The target was a Vgr related protein from Sphingomonas.

Target sequence: MNTSTSTSVGTAKGTRRKLTEGEKRLARSVYRDSINLDAVEVRRKKWAFFQPRHVAMAPSGHIHLHPDSPLWTEDFSHGGLGTRGLFIHELCHVWQTQRGVYLPLARHPFCRYSYTIKPGWRFQQYGLEQQAEIVRHAYLLREGYTVPGAPSLGLYDSILSVFR

Starting minibinder sequence: NKEKRKKRRALLSFLYSLMEKFFGVRARFDPDEETTEEEDLEDIRSALLFLFPMSLFYFFVFYFPRRR

All structures and binding outcomes described here were predicted from modeled complexes, and none was measured.

## Design 1: G24R, F29T, Y58M

In the binder's loop, Gly24 grazed the target's Cys111, Tyr113 and Glu129, and Phe29 packed on target His54. Tyr58, in the second helix, had no steady partner. The three swaps made predicted binding far weaker than that of the starting design, which remained the current lead. No reliable pose emerged, so crowding at 24 and lost aromatic packing at 29 were only possible explanations.

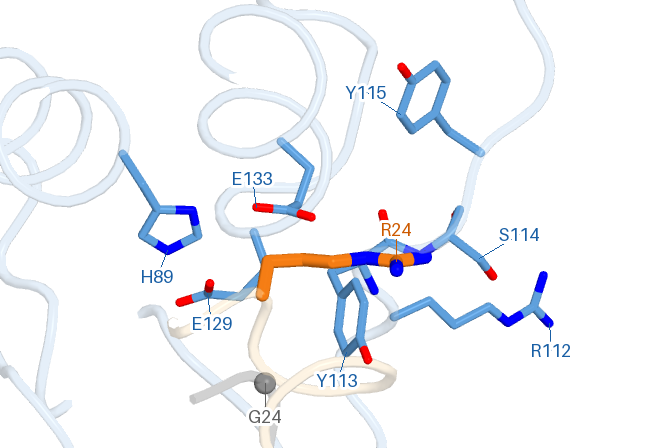
G24R laid onto the starting pose near target Tyr113, Glu129 and Glu133, with the old side chain gray, the new one orange and target residues blue. The close-ups each come from a single predicted structure, whose polar contacts are dashed; only those that persist from model to model count as bonds in the text.

## Design 2: K21Q, F22Y, F23Y

These first-helix residues only brushed the target: Lys21 at Cys111 and Tyr113, Phe22 at Pro109 through Cys111, and Phe23 at Arg107. Once the swaps were introduced, the predicted interaction persisted about unaltered, and they were set aside. Tyr22 packed on target Phe110 and shared a backbone hydrogen bond with it, Tyr23 lay against Pro109, and Gln21 stayed peripheral. The added contacts brought no evident benefit.

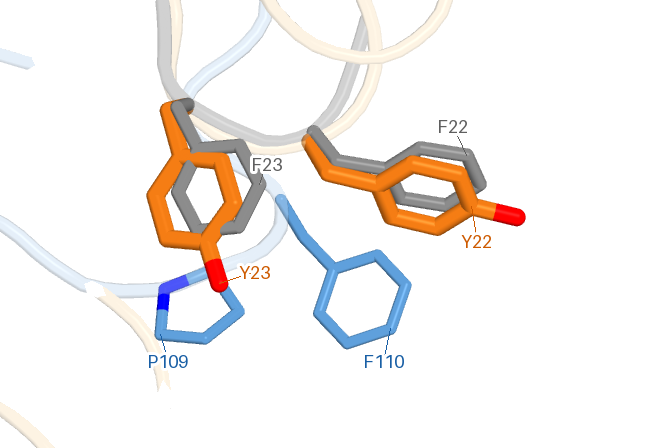
F22Y and F23Y beside target Pro109 and Phe110.

## Design 3: R28V, T35V, E39P

Loop residue Arg28 made a backbone hydrogen bond with target His54 and packed on Leu71, Gly82 and Leu86. The binder's Thr35 and Glu39 skimmed target Arg53. The computed verdict was destabilizing. Val28 kept the backbone bond and Leu71 but seemed too short to reach Leu86. Binder Arg26 also lost its salt bridge to target Glu133, and binder Glu33 its hydrogen bond to His54. Proline in the second helix may have contributed.

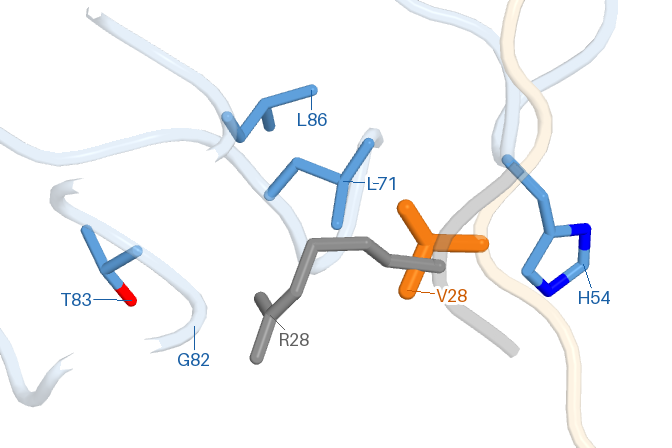
R28V with target His54, Leu71, Gly82 and Leu86.

## Design 4: G24R, F29Y, D43E

Gly24 sat lightly against the target, Phe29 rested on target His54, and Asp43, in the second helix, formed a salt bridge with target Arg53. In the prediction, this mutant looked like a large step backward and had no dependable pose. The swaps at 29 and 43 were chemically mild, which cast suspicion on Arg24, shared with design 1, without isolating it.

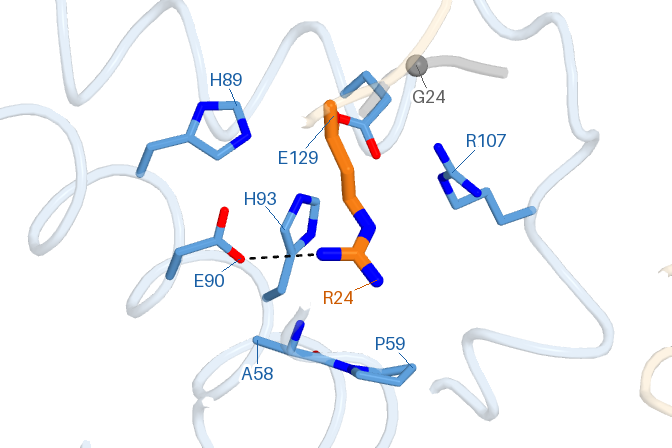
G24R among target His89, Glu90, Arg107 and Glu129.

## Design 5: E39Q

Glu39, in the binder's second helix, lay just within reach of target Arg53. Upon E39Q, the complex was predicted to form more readily, and this design became the current lead. Gln39 was equally marginal, although the backbone of binder Gly24 gained a hydrogen bond to target Arg107. Removing a charge from an acidic stretch of the binder may have eased internal repulsion, but the local contacts did not explain the gain.

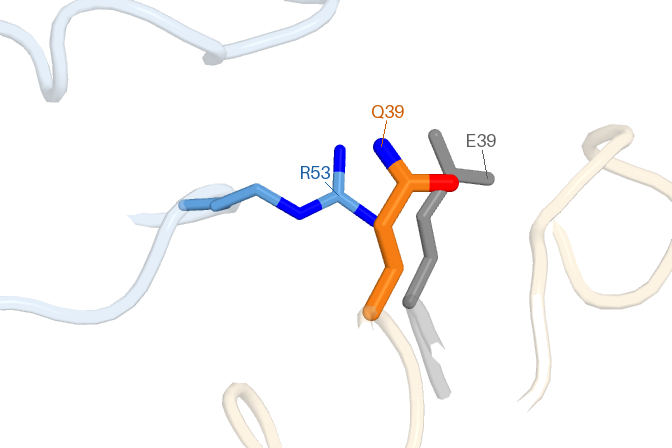
E39Q near target Arg53.

## Design 6: E33L, S46K, R67A

Loop residue Glu33 now formed a salt bridge with target Arg53, hydrogen-bonded to His54 and packed on Pro70. In the second helix, Ser46 sat against target Pro52, while Arg67 had no regular contact. The swaps made modeled binding much weaker, leaving no trustworthy pose. Leucine could replace neither polar bond, and Lys46 may have brought unwelcome bulk and positive charge near Arg53.

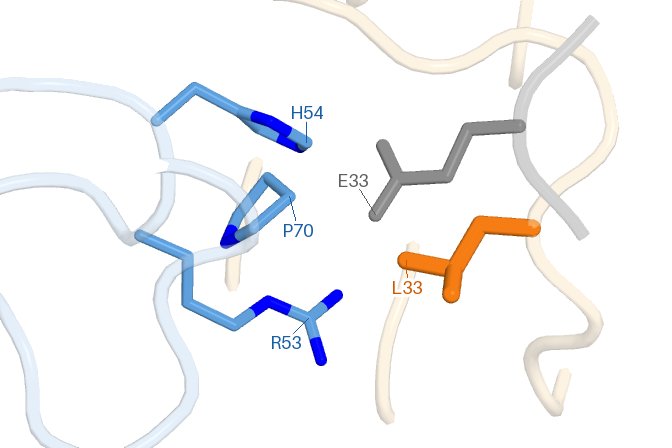
E33L with target Arg53, His54 and Pro70.

## Design 7: Y16G, L49F, F50G

Tyr16, in the first helix, packed on target Pro52 and His54 and hydrogen-bonded to the latter. The binder's Leu49 and Phe50 met the target's Phe49 and Phe50, respectively. Once the swaps were introduced, the predicted interaction weakened sharply, and no convincing pose remained. The glycines removed two aromatic rings from the interface and probably loosened both helices.

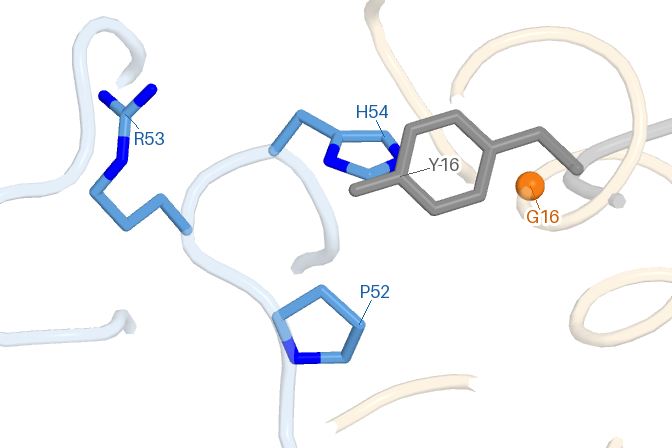
Y16G beside target Pro52, Arg53 and His54.

## Design 8: F22L, R28Y

In the current lead, Phe22 packed on target Phe110 and shared a backbone hydrogen bond with it. Arg28 bonded to the backbone of target His54 and lay across Leu71, Gly82 and Leu86. The computed verdict was stabilizing, and the pair was carried forward. Leu22 preserved both contacts, and Tyr28 kept all but Gly82. A neutral ring plausibly suited the two leucines better than a charged chain, though neither swap was tested alone.

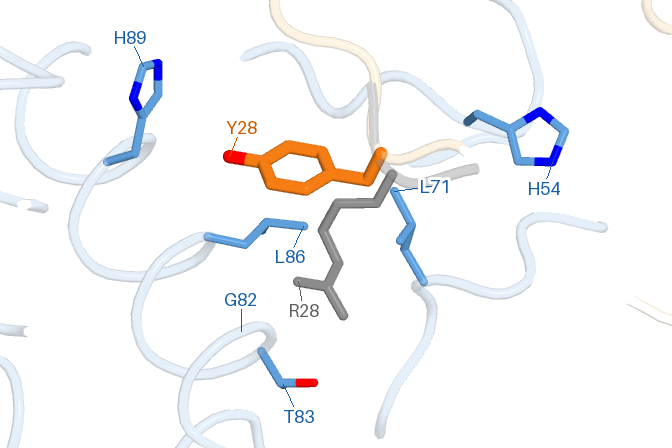
R28Y with target His54, Leu71 and Leu86.

## Design 9: V25M

Val25, in the binder's loop, packed on target Val55. In the model, the V25M mutant looked like a wash and was not kept. Met25 met the same valine, while binder Ala27 gained packing on target His54 and binder Leu49 on target Phe49. The site apparently accepted either hydrophobic side chain.

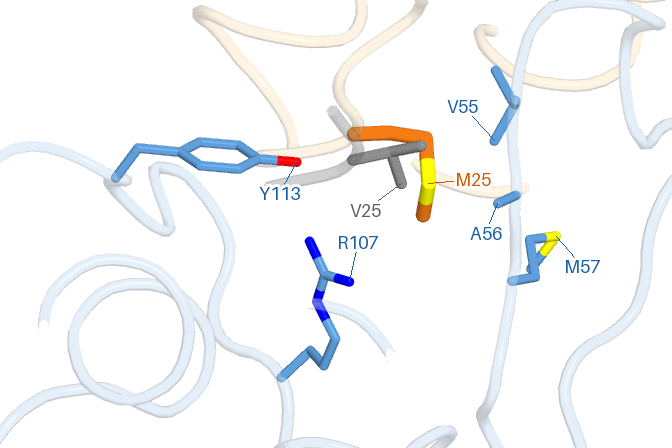
V25M near target Val55, Met57 and Tyr113.

## Design 10: R26E, D43E

Loop residue Arg26 formed a salt bridge with target Glu133, despite lying near the like-charged Arg136. Binder Asp43 paired with target Arg53. Upon these swaps, the complex was predicted to form far less readily, with no reliable pose. Charge reversal at 26 would turn attraction to Glu133 into repulsion, a likely cause, although the longer acid at 43 could also have mattered.

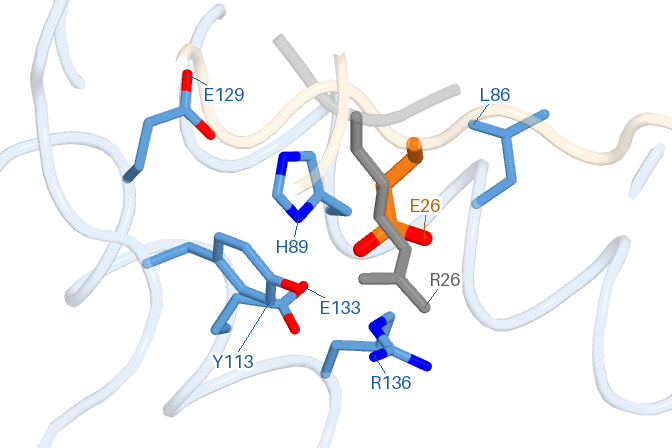
R26E with target Glu129, Glu133 and Arg136.

## Design 11: E20M, G24L, F29W

First-helix Glu20 packed on and hydrogen-bonded to target Tyr113, the Gly24 backbone bonded to target Arg107, and Phe29 lay on target His54. The swaps made predicted binding far weaker. Met20 had no steady contact, and Leu24 packed on target Cys111, Arg112 and Tyr113 without the Arg107 bond. Trp29 stayed on His54. The extra packing seemed a poor trade for the lost hydrogen bonds.

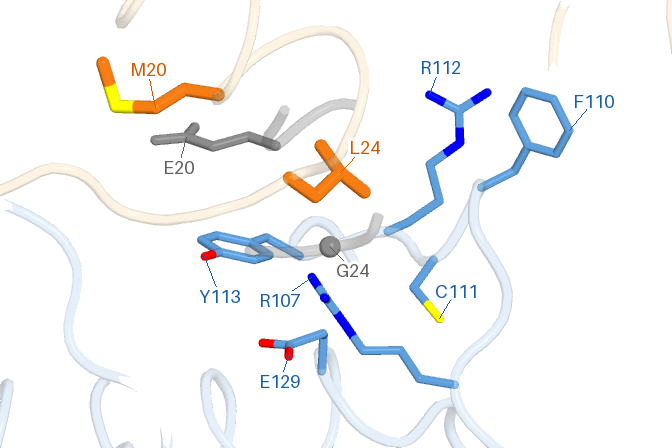
G24L and E20M near target Arg107, Cys111, Arg112 and Tyr113.

## Design 12: G24Y

This design changed only Gly24, whose backbone bonded to target Arg107. Once G24Y was introduced, the predicted interaction weakened. Tyr24 hydrogen-bonded to the target backbone at Phe110, Cys111 and Arg112 and packed on those residues, Tyr113 and Glu129, yet the Arg107 bond was gone. Together with the arginine and leucine variants, this suggested that the loop needed glycine's small size or backbone freedom more than added contacts.

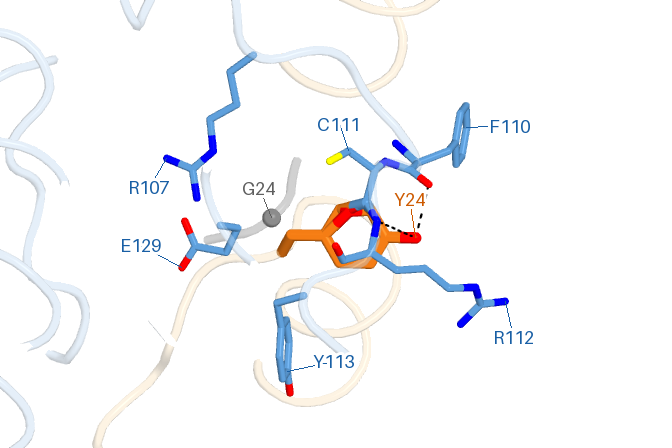
G24Y among target Arg107, Phe110 through Tyr113, and Glu129.

## Design 13: Y28E, Q39D

Binder Tyr28 covered target Leu71 and Leu86 and bonded to the His54 backbone, while Gln39 grazed target Arg53. The computed verdict was strongly destabilizing. Glu28 and Asp39 retained those same contacts, so the cause may have been chemical: a carboxylate against leucines is costly to strip of water, and Asp39 restored the charge removed in design 5.

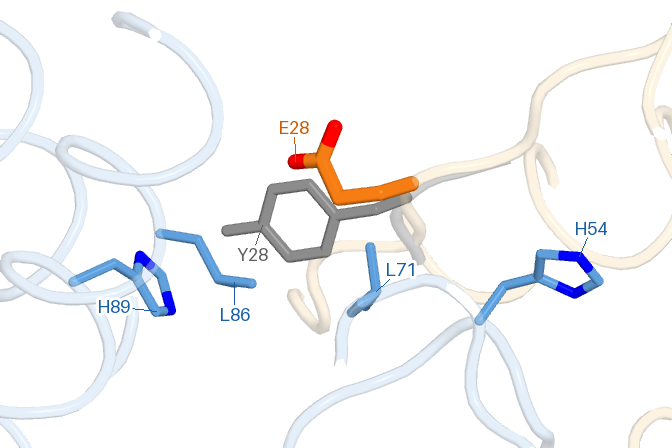
Y28E with target His54, Leu71 and Leu86.

## Design 14: Y28W

Here Tyr28 alone was swapped, at its seat on target Leu71 and Leu86. The Y28W mutant looked about even with the current lead in the prediction and was not adopted. Trp28 kept the leucine packing and the backbone bond to target His54, and also reached His89 and Arg136. Tyrosine apparently already covered the useful surface.

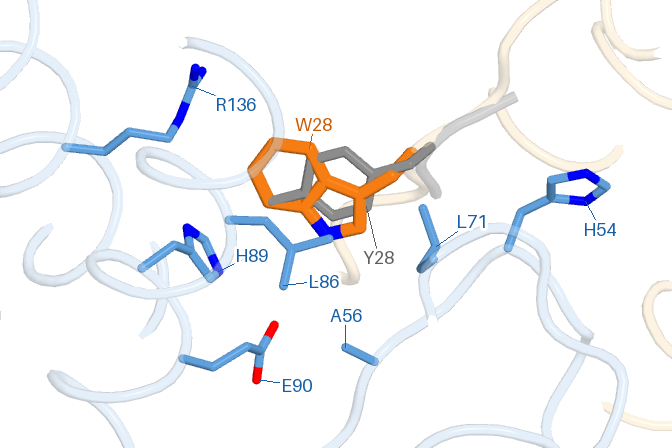
Y28W with target Leu71, Leu86, His89 and Arg136.

## Design 15: R26E, D43E, P53I

Binder Arg26 and Asp43 held salt bridges to target Glu133 and Arg53, respectively, and second-helix Pro53 brushed target Phe49. Upon the swaps, the modeled complex formed much less readily. Glu43 kept its bridge and added hydrogen bonds, and Ile53 packed on target Phe49 and Phe50. Glu26, however, faced target Glu129 and Glu133, making repulsion the likeliest explanation here and in design 10.

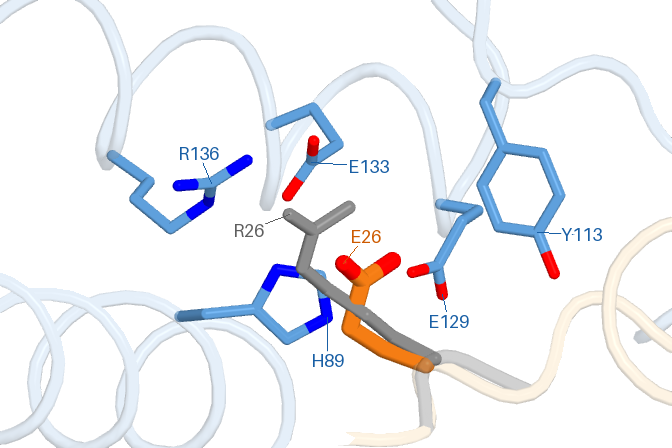
R26E near target Glu129, Glu133 and Arg136.

## Design 16: F29K, D43F, L49Y

Binder Phe29 packed on target His54, Asp43 paired with target Arg53, and Leu49 skimmed target Phe50. The swaps made predicted binding far weaker, and no credible pose was found. Losing an acid and adding a lysine would both be expected to disfavor the region around Arg53, but their effects could not be separated.

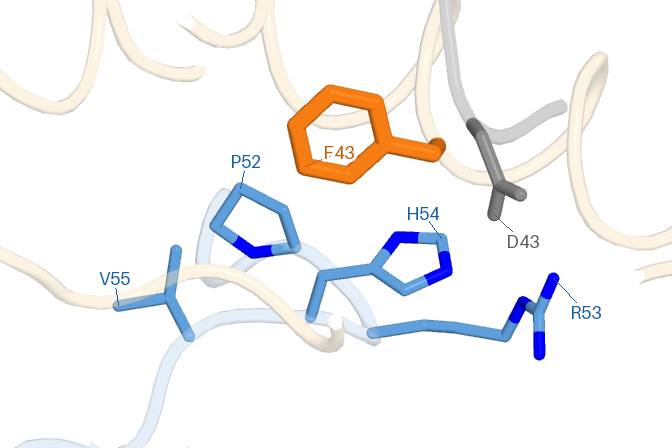
D43F laid onto the current lead's pose beside target Pro52, Arg53 and His54.

## Design 17: Q39R, D43P, F62Q

In the second helix, Gln39 grazed target Arg53, Asp43 formed a salt bridge with it, and Phe62 lightly touched target Arg107. Once the swaps were introduced, the predicted interaction weakened greatly and the pose became uncertain. Proline removed the acid and may have kinked the helix, while Arg39 could have repelled Arg53.

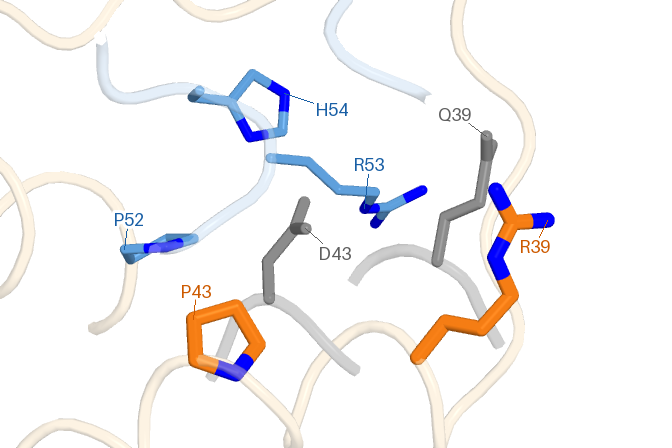
D43P and Q39R near target Pro52, Arg53 and His54.

## Design 18: V25M, P53F, F57Y

Loop residue Val25 packed on target Val55. In the second helix, Pro53 brushed target Phe49, and Phe57 brushed target Pro104 and Leu105. The computed verdict was stabilizing, and all three swaps were kept. Met25 stayed on Val55, Phe53 packed on target Phe49 and Phe50, and Tyr57 hydrogen-bonded to the Pro104 backbone. The backbones of binder Gly24 and Arg26 also gained bonds to target Tyr113. Since V25M alone had been neutral, the helix swaps probably mattered more, though neither was isolated.

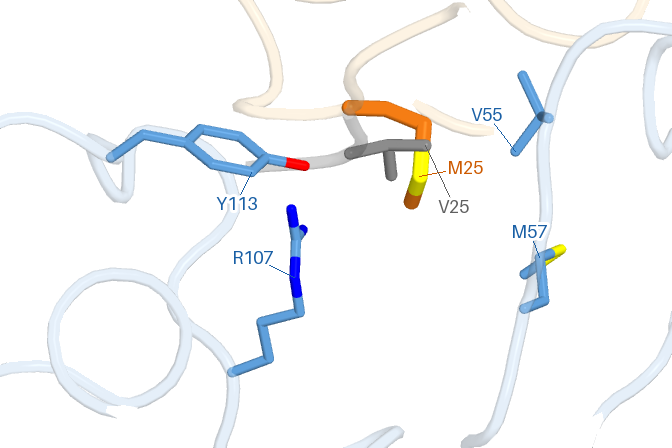
V25M with target Val55, Met57, Arg107 and Tyr113.

## The resulting binder

Design 18 was the best overall, carrying F22L, V25M, R28Y, E39Q, P53F and F57Y. It was predicted to bind far better than the starting design, with a confidently modeled interface.

Final sequence: NKEKRKKRRALLSFLYSLMEKLFGMRAYFDPDEETTEEQDLEDIRSALLFLFFMSLYYFFVFYFPRRR

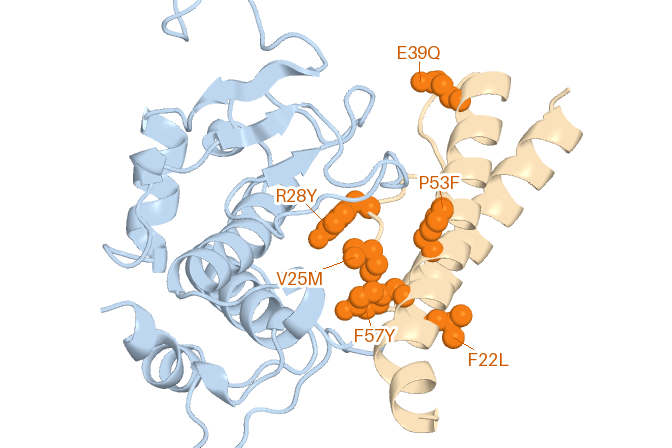
The whole final complex, with the target pale blue, the binder pale orange and the side chains changed from the start as orange spheres.

## What the target wanted

The predictions favored a binder that surrounded the target's Pro52, Arg53 and His54, with aromatic rings at binder positions 16 and 29, acids at 33 and 43, and a small serine at 46. Support for these came from modeled contacts and combined swaps.

In the binder's loop, they favored glycine at 24, valine or methionine at 25, arginine at 26 facing target Glu133, and tyrosine or tryptophan at 28 over target Leu71 and Leu86. Along the second helix, the best design had neutral glutamine at 39, phenylalanines at 50 and 53 against the target's Phe49 and Phe50 patch, and tyrosine at 57 reaching the Pro104 backbone.

The predictions argued against bulk at 24, acids at 26, 28 or 39, and removing the acids that faced Arg53. Additional contacts were no guarantee of better predicted binding, particularly when they came with a mismatched charge or displaced a backbone hydrogen bond.